# Side-chain swaps in an antibody against a Polyangium CBM3 protein

The antibody Fv in this study covered a surface made largely of loops, with a few strand residues, on a CBM3 domain-containing protein from Polyangium. The patch combined charged side chains, hydrophobic groups and exposed backbone. All structures and binding outcomes were computational estimates, and none was measured.

Target sequence: MRYKASDTNATNAEIKPHFNVVNGSDASVSLSELTIRYYYTLEPNGSQSEVFHCDYAFVGCGKVSGAFMTTSGANADHYLQVSFSGADVLAPGQQSGEIQARYNKSDYASYDETNDYSFDPTKTSFTEWDRVTLYHNGTLVWGVEP

Starting antibody: VH: QVQLQQSRAELARPGASVKMSCKASGYTFILYYMQWVKQRPGQALEWIGYIDTFFGETKNNQKFKDKATLTADKSSSTAYMQLSSLTSDDSAVYYCARGFSRYDYWGQGTTLTVSS VL: DIVLTQSPAILSVTPGDSVSLSCRASQSVSNKLHWYQQRSHESPRLLITYTSTLASGIPSRFSGNGSGTDFTLNINSVETEDFGMYFCQQGRIDTSTFGGGTKLEIK

Co-folded model of the target and the binder:
């Protein structure tokens, strides 16, 4: 699982985690069986209602969905869950290509990313990052949960 | 049908540079990493590095970090390796291979001979 | 860096013999250990992937087993086309390592 912080500022109205998935297993995997979790904290300022956007995806943004979930952990009380639809398959060794996710509070109030488990401003190009987790049919297959 | 077609054999002098190519066909080039491997006559395979053909990012074996430069041209589905400051130790067959963990398709190899 | 040690370096056999080739890793590579065959004057070809999975078009006389640090390639009833070099390769991390190879030669 590879990640890039598109905007490295620690305080932002829009959070822009970008992803690329490489199938490192011995079997083909349907993209629709995969989910990605990006863990963050939701500060009490502004709207607590959040909006997901796909700015670009090689597979097509119409196949990319985001949902906001609650959790508990160090520097993580929420996560963005990125999921996929359609019939796309990743063969062994195949990458998904770029997925440009973005989310914001409905009123564009700022986030503080300094306490976000998955945020790393040093990741300015796609790098393996185990604080972004990957699931296959709900089973953790990459990374460390908070 | 996946095919990796490598450029012709090269003859070079010490201190020169050469650039060899690996043209991919039969699959979507930018969705797979391209690997480069060195083999001296009668010796083991030695990993040089890879290029992420989607993003253009590379990783080299530390032994080759100042020797080999990996690039790719998405529009022609071609990966390139440039070898610089050639010595006789660079005389070998060089392979390109597709993959990240496992290398499922290999080129036919390009033979480099470095002689004074 | 992960070091792969193959043994024996040379294995002399008669066609019809069954053989096992060893690959040992300096640290665990999980199941991400792959085997390649290289016949004389040919490119390497993938034989076994992820320790034990046969690559497409590979005869069933080839098999693999092992885990972690100790891996084996088995060839049941060696055929004349099987002579050549065999390499293991680890793909656990984004850097790769090959073993030194085992030469399978006719006795």

Numbering runs sequentially along each chain, with antibody residues labelled heavy or light. At each step a script altered the parent sequence, meaning the best design so far, and only swaps that improved the prediction were kept.

## Light Y50R

Light Y50, in CDR-L2, lay against target G24, S25 and D26, hydrogen-bonding to the backbone of G24 and S25. With arginine, predicted binding was reduced. The new side chain could not be placed reliably, but this loop may prefer a flat ring to a flexible chain.

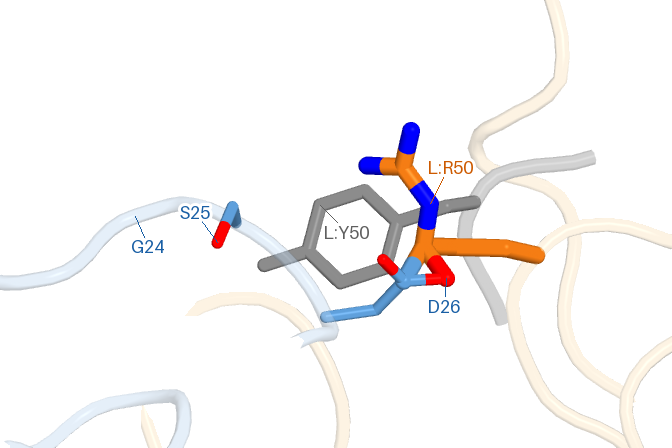
Light Y50R, with the old side chain in gray, the new in orange, and target G24, S25 and D26 in blue. These views use one predicted model apiece and draw its polar contacts as dashes; the discussion ignores those that don't recur across predictions.

## Heavy F54A

In CDR-H2, heavy F54 nestled among target F58, Q95, G97 and E98. Alanine was predicted to destabilize the complex severely. Its position was uncertain, though removing the ring presumably cost substantial packing.

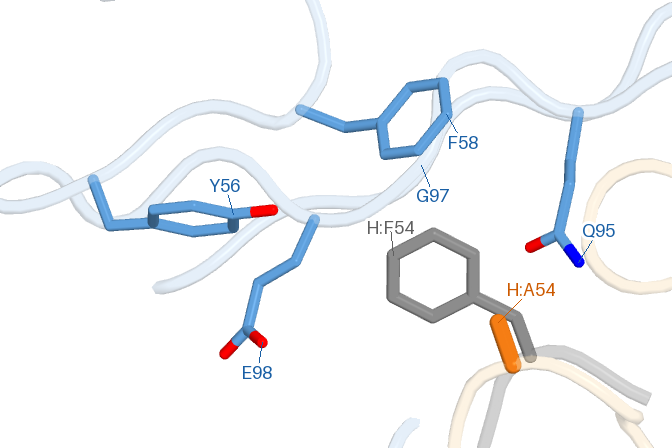
Heavy F54A beside target F58, Q95, G97 and E98.

## Heavy F55D and light Y50H

Heavy F55, in CDR-H2, touched target N20, E98 and F126, while light Y50 covered target G24 through D26. The predicted effect was positive, and both swaps were kept.

The aspartate only grazed target F126. The histidine preserved the G24 backbone bond and the packing against S25 and D26, while heavy I30 lost its backbone bond to target Q95. These contacts did not explain the gain, and neither swap could be credited alone.

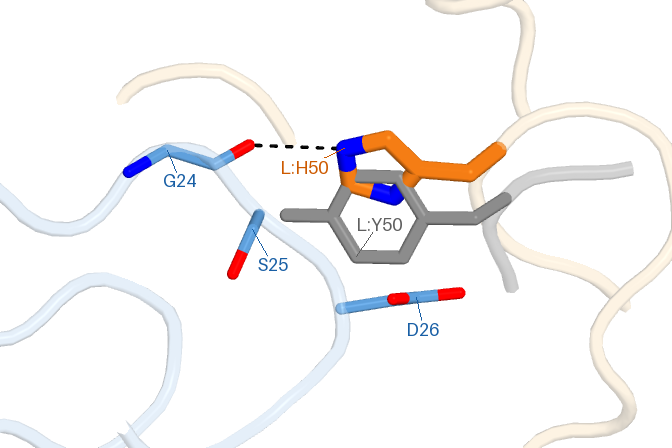
Light Y50H beside target G24, S25 and D26.

## Heavy Y33F

Heavy Y33, in CDR-H1, rested on target R2 and V22 and hydrogen-bonded to R2. Predicted binding was greatly improved by phenylalanine, which entered the parent sequence.

The ring retained its packing, and heavy Y32 regained a hydrogen bond to target Q94. The hydroxyl's bond may not have repaid the cost of shedding water.

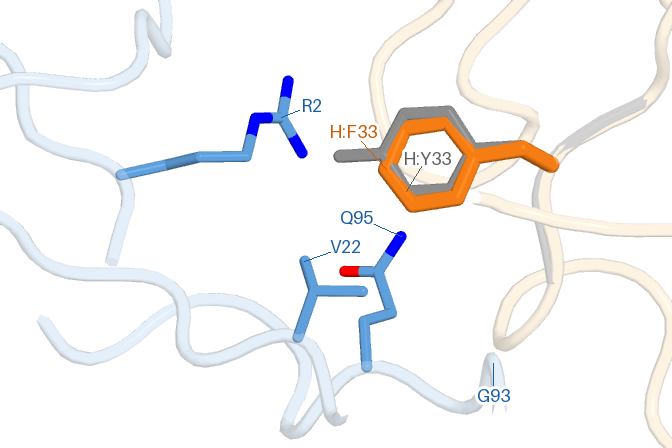
Heavy Y33F beside target R2 and V22.

## Heavy D52E and F54Y

Heavy D52, in CDR-H2, formed a salt bridge with target R2 and a hydrogen bond with Q95; heavy F54 touched target F58, Q95, G97 and E98. The double variant was far less likely to bind, by the model.

Glutamate kept the polar links, but tyrosine lost Q95 and G97. Despite new bonds to target D26 elsewhere, one or both larger side chains probably fitted poorly.

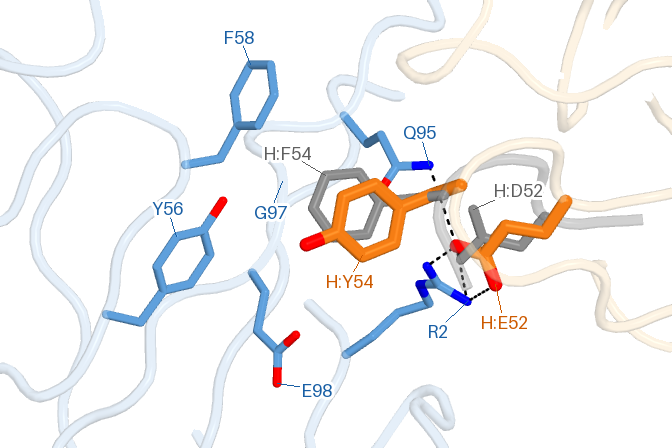
Heavy D52E and F54Y beside target R2, F58, Q95 and E98.

## Heavy Y32Q

Heavy Y32, in CDR-H1, covered target G93 and Q94 and hydrogen-bonded to Q94. Predicted binding was essentially unchanged, so tyrosine stayed. Glutamine covered the same residues and bonded to the backbone of target P92, apparently an even trade.

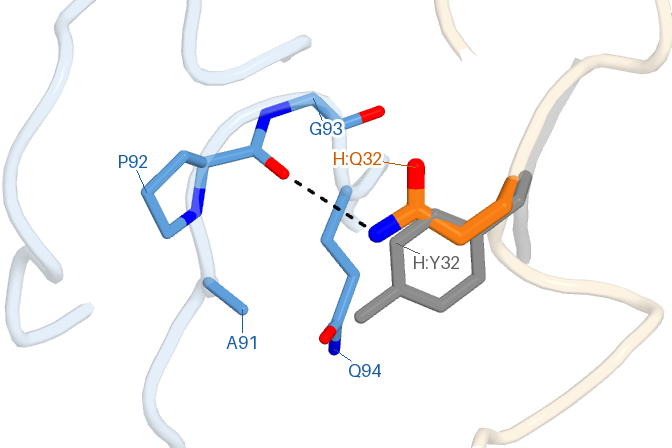
Heavy Y32Q beside target P92, G93 and Q94.

## Heavy F100Y

In CDR-H3, heavy F100 contacted target V22 and E128. Tyrosine was predicted to stabilize the complex and was carried forward.

It kept those contacts, reached target R2 and hydrogen-bonded to E128, whose carboxylate probably suited the added hydroxyl. Target D26 also gained a salt bridge with heavy R102 and hydrogen bonds with light T49 and H50, although these had appeared in earlier steps without a net benefit.

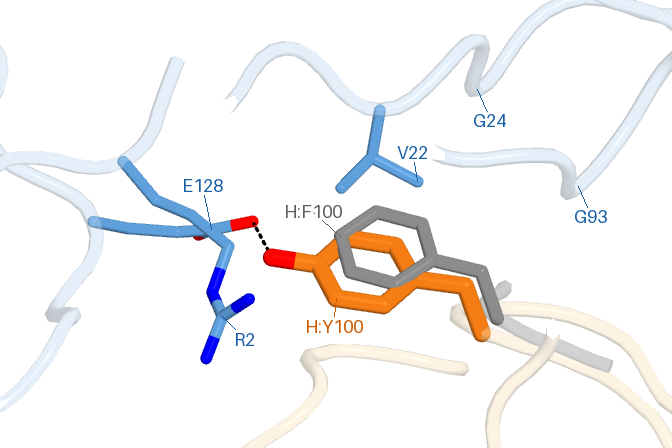
Heavy F100Y beside target R2, V22 and E128.

## Heavy D52E

Heavy D52, the partner of target R2 and Q95, was now changed alone. The predicted effect was strongly negative.

Glutamate held the salt bridge but lost the Q95 bond, and heavy F54 slipped off target F58 and G97. Since the charge was conserved, the extra methylene probably disturbed the fit, as it may have in the earlier double swap.

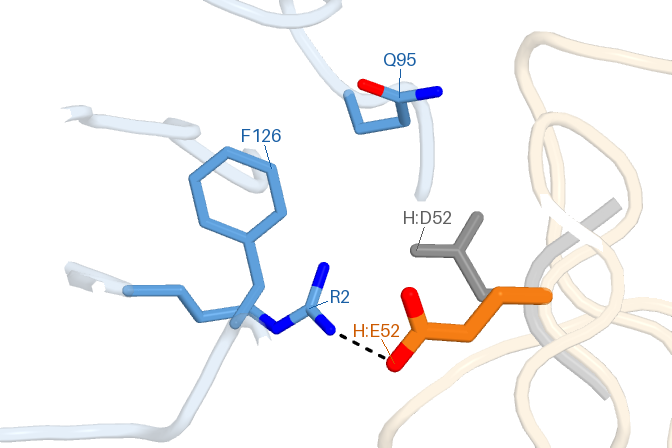
Heavy D52E beside target R2, Q95 and F126.

## Heavy Y100I and light T49V

Heavy Y100 touched target R2, V22 and E128, and the framework residue light T49 hydrogen-bonded to target D26. Together, the swaps reduced predicted binding.

Isoleucine merely brushed V22, and valine met D26 without a hydrogen bond. The lost ring and the lost hydroxyls could each have contributed.

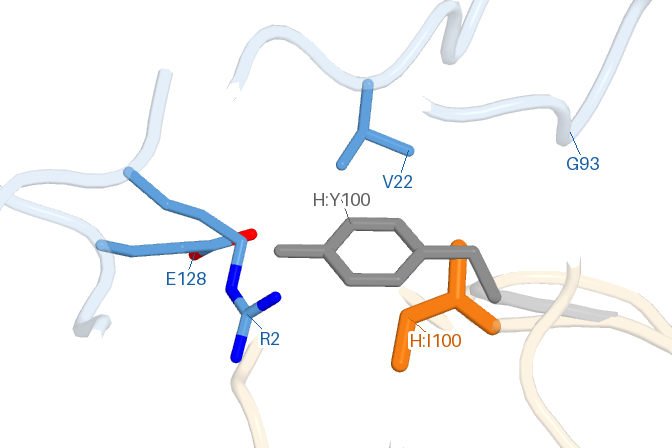
Heavy Y100I beside target R2, V22 and E128.

## Heavy I30T and F54L

Heavy I30, in CDR-H1, shared target F58 with heavy F54, which also touched target Q95, G97 and E98. By the model, this pair made the antibody less likely to bind.

Threonine left F58 and made a backbone hydrogen bond to Q95, while leucine reached only F58 and Q95. Thinner packing at either position was a plausible cause.

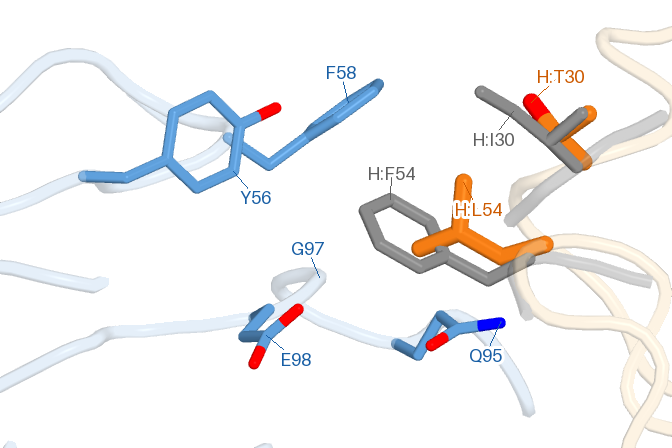
Heavy I30T and F54L beside target F58, Q95, G97 and E98.

## Heavy Y32F

Heavy Y32 still lay over target G93 and Q94, hydrogen-bonded to the latter. The predicted effect was about neutral, and the parent sequence stood. Phenylalanine kept the packing without the bond, suggesting that the hydroxyl contributed little.

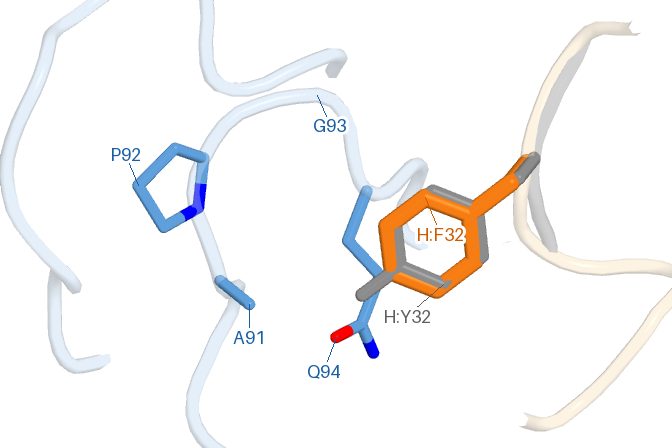
Heavy Y32F beside target G93 and Q94.

## Heavy F33D

The ring of heavy F33 leaned on target R2 and V22. Aspartate was predicted to destabilize the complex.

It formed a salt bridge with R2 and a hydrogen bond with target Q95 but gave up V22, and heavy R102 lost its bridge to target D26. Charge pairing apparently could not replace the ring's packing.

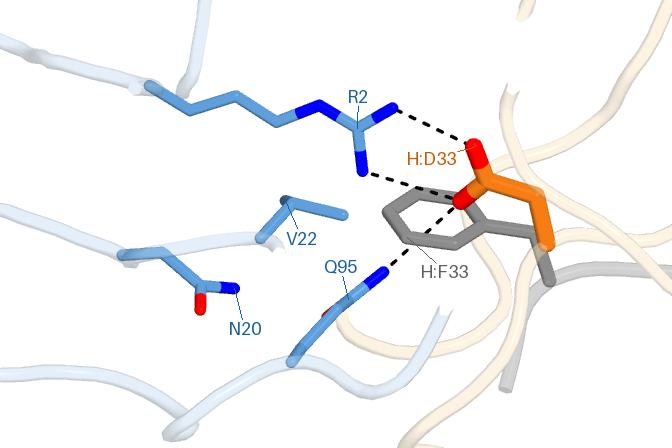
Heavy F33D beside target R2, V22 and Q95.

## Heavy E57D

Heavy E57, in CDR-H2, sat against target S125. Shortening it left predicted binding about the same, and the swap was not kept. Aspartate hydrogen-bonded to S125, so this position seemed to accept either acid.

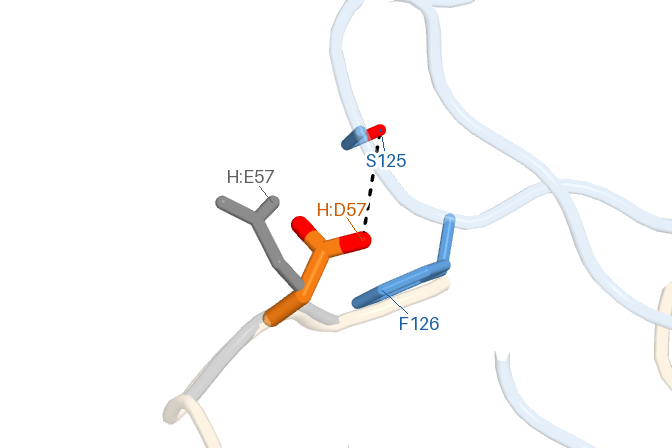
Heavy E57D beside target S125 and F126.

## Heavy I30M and F33L

Heavy I30 contacted target F58, and heavy F33 covered target R2 and V22. The combined predicted effect was negative.

Methionine maintained the F58 contact, whereas leucine only skimmed target R2 and Q95. This pointed toward the missing ring, though the swaps were not separated.

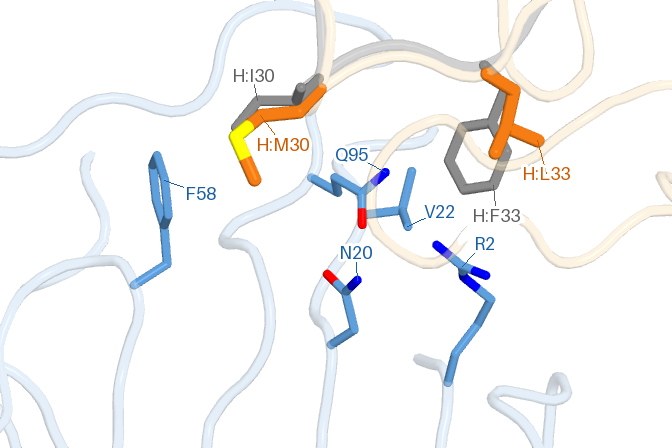
Heavy I30M and F33L beside target R2, V22, F58 and Q95.

## Heavy I30L and L31S

Both CDR-H1 residues touched target F58; heavy L31 also met target Q94 and Q95, bonding backbone to backbone with Q95. Predicted binding was reduced.

The new leucine just reached Q95, and serine kept Q94 and the backbone bond. Neither touched F58, so lost hydrophobic cover was the likely cost.

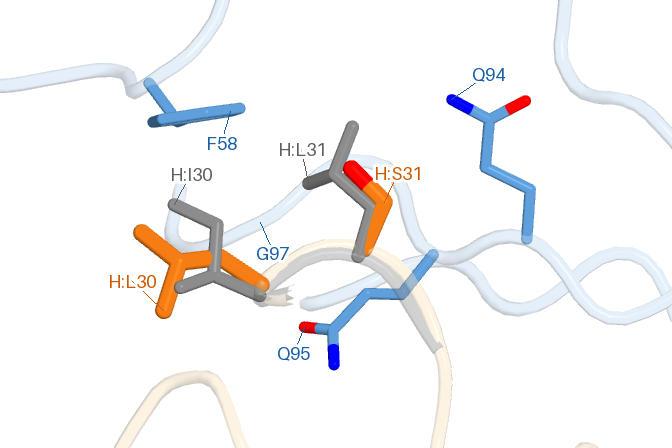
Heavy I30L and L31S beside target F58, Q94 and Q95.

## Heavy F33E

Glutamate replaced the heavy F33 ring that lay over target R2 and V22. This variant was much less likely to bind, by the model.

Like aspartate, it paired with R2 and left V22, while heavy Y100 also lost contact with R2. A charged group probably made a poor substitute for a broad nonpolar face.

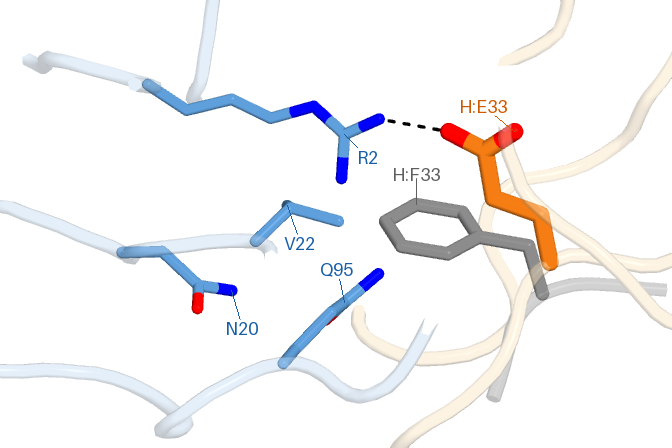
Heavy F33E beside target R2 and V22.

## Heavy F33V

Heavy F33, still spanning target R2 and V22, was exchanged for valine. Predicted binding was sharply reduced.

Valine made no lasting contact with the target, and light D94 came near the like-charged target E128. The small branched side chain was probably too short to fill the space.

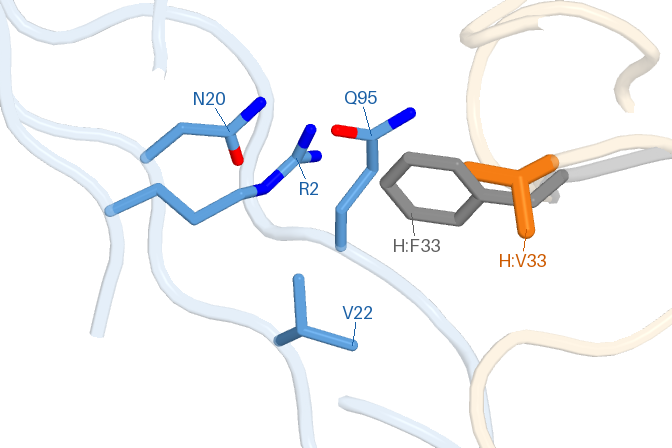
Heavy F33V beside target R2 and V22.

## The resulting antibody

The best design carried heavy Y33F, F55D and F100Y with light Y50H. Its interface was modelled with confidence, and predicted binding was greatly improved over the start.

Final antibody: VH: QVQLQQSRAELARPGASVKMSCKASGYTFILYFMQWVKQRPGQALEWIGYIDTFDGETKNNQKFKDKATLTADKSSSTAYMQLSSLTSDDSAVYYCARGYSRYDYWGQGTTLTVSS VL: DIVLTQSPAILSVTPGDSVSLSCRASQSVSNKLHWYQQRSHESPRLLITHTSTLASGIPSRFSGNGSGTDFTLNINSVETEDFGMYFCQQGRIDTSTFGGGTKLEIK

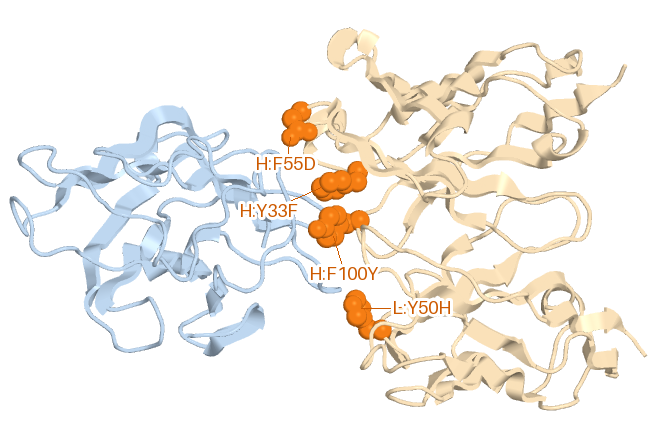
The final complex, with the target in pale blue, the antibody in pale orange and the changed side chains as orange spheres.

## What this surface asked of a binder

The predictions favored aromatic rings over target R2 and V22: phenylalanine at heavy 33, and tyrosine at heavy 100, where the hydroxyl reached target E128. They also favored a short acid at heavy 52, linking target R2 and Q95, and phenylalanine at heavy 54 against target F58.

Paired swaps gave less direct support for hydrophobic heavy I30 and L31 around target F58, and for light T49 and H50 along the target loop from G24 to D26. Heavy 32 and 57 tolerated the alternatives tried, and heavy 55 did without its ring when accompanied by light H50.

The model disfavored acidic or aliphatic residues at heavy 33, glutamate at heavy 52, alanine at heavy 54 and arginine at light 50. Above all, it favored preserving close aromatic packing over trading it for a new salt bridge.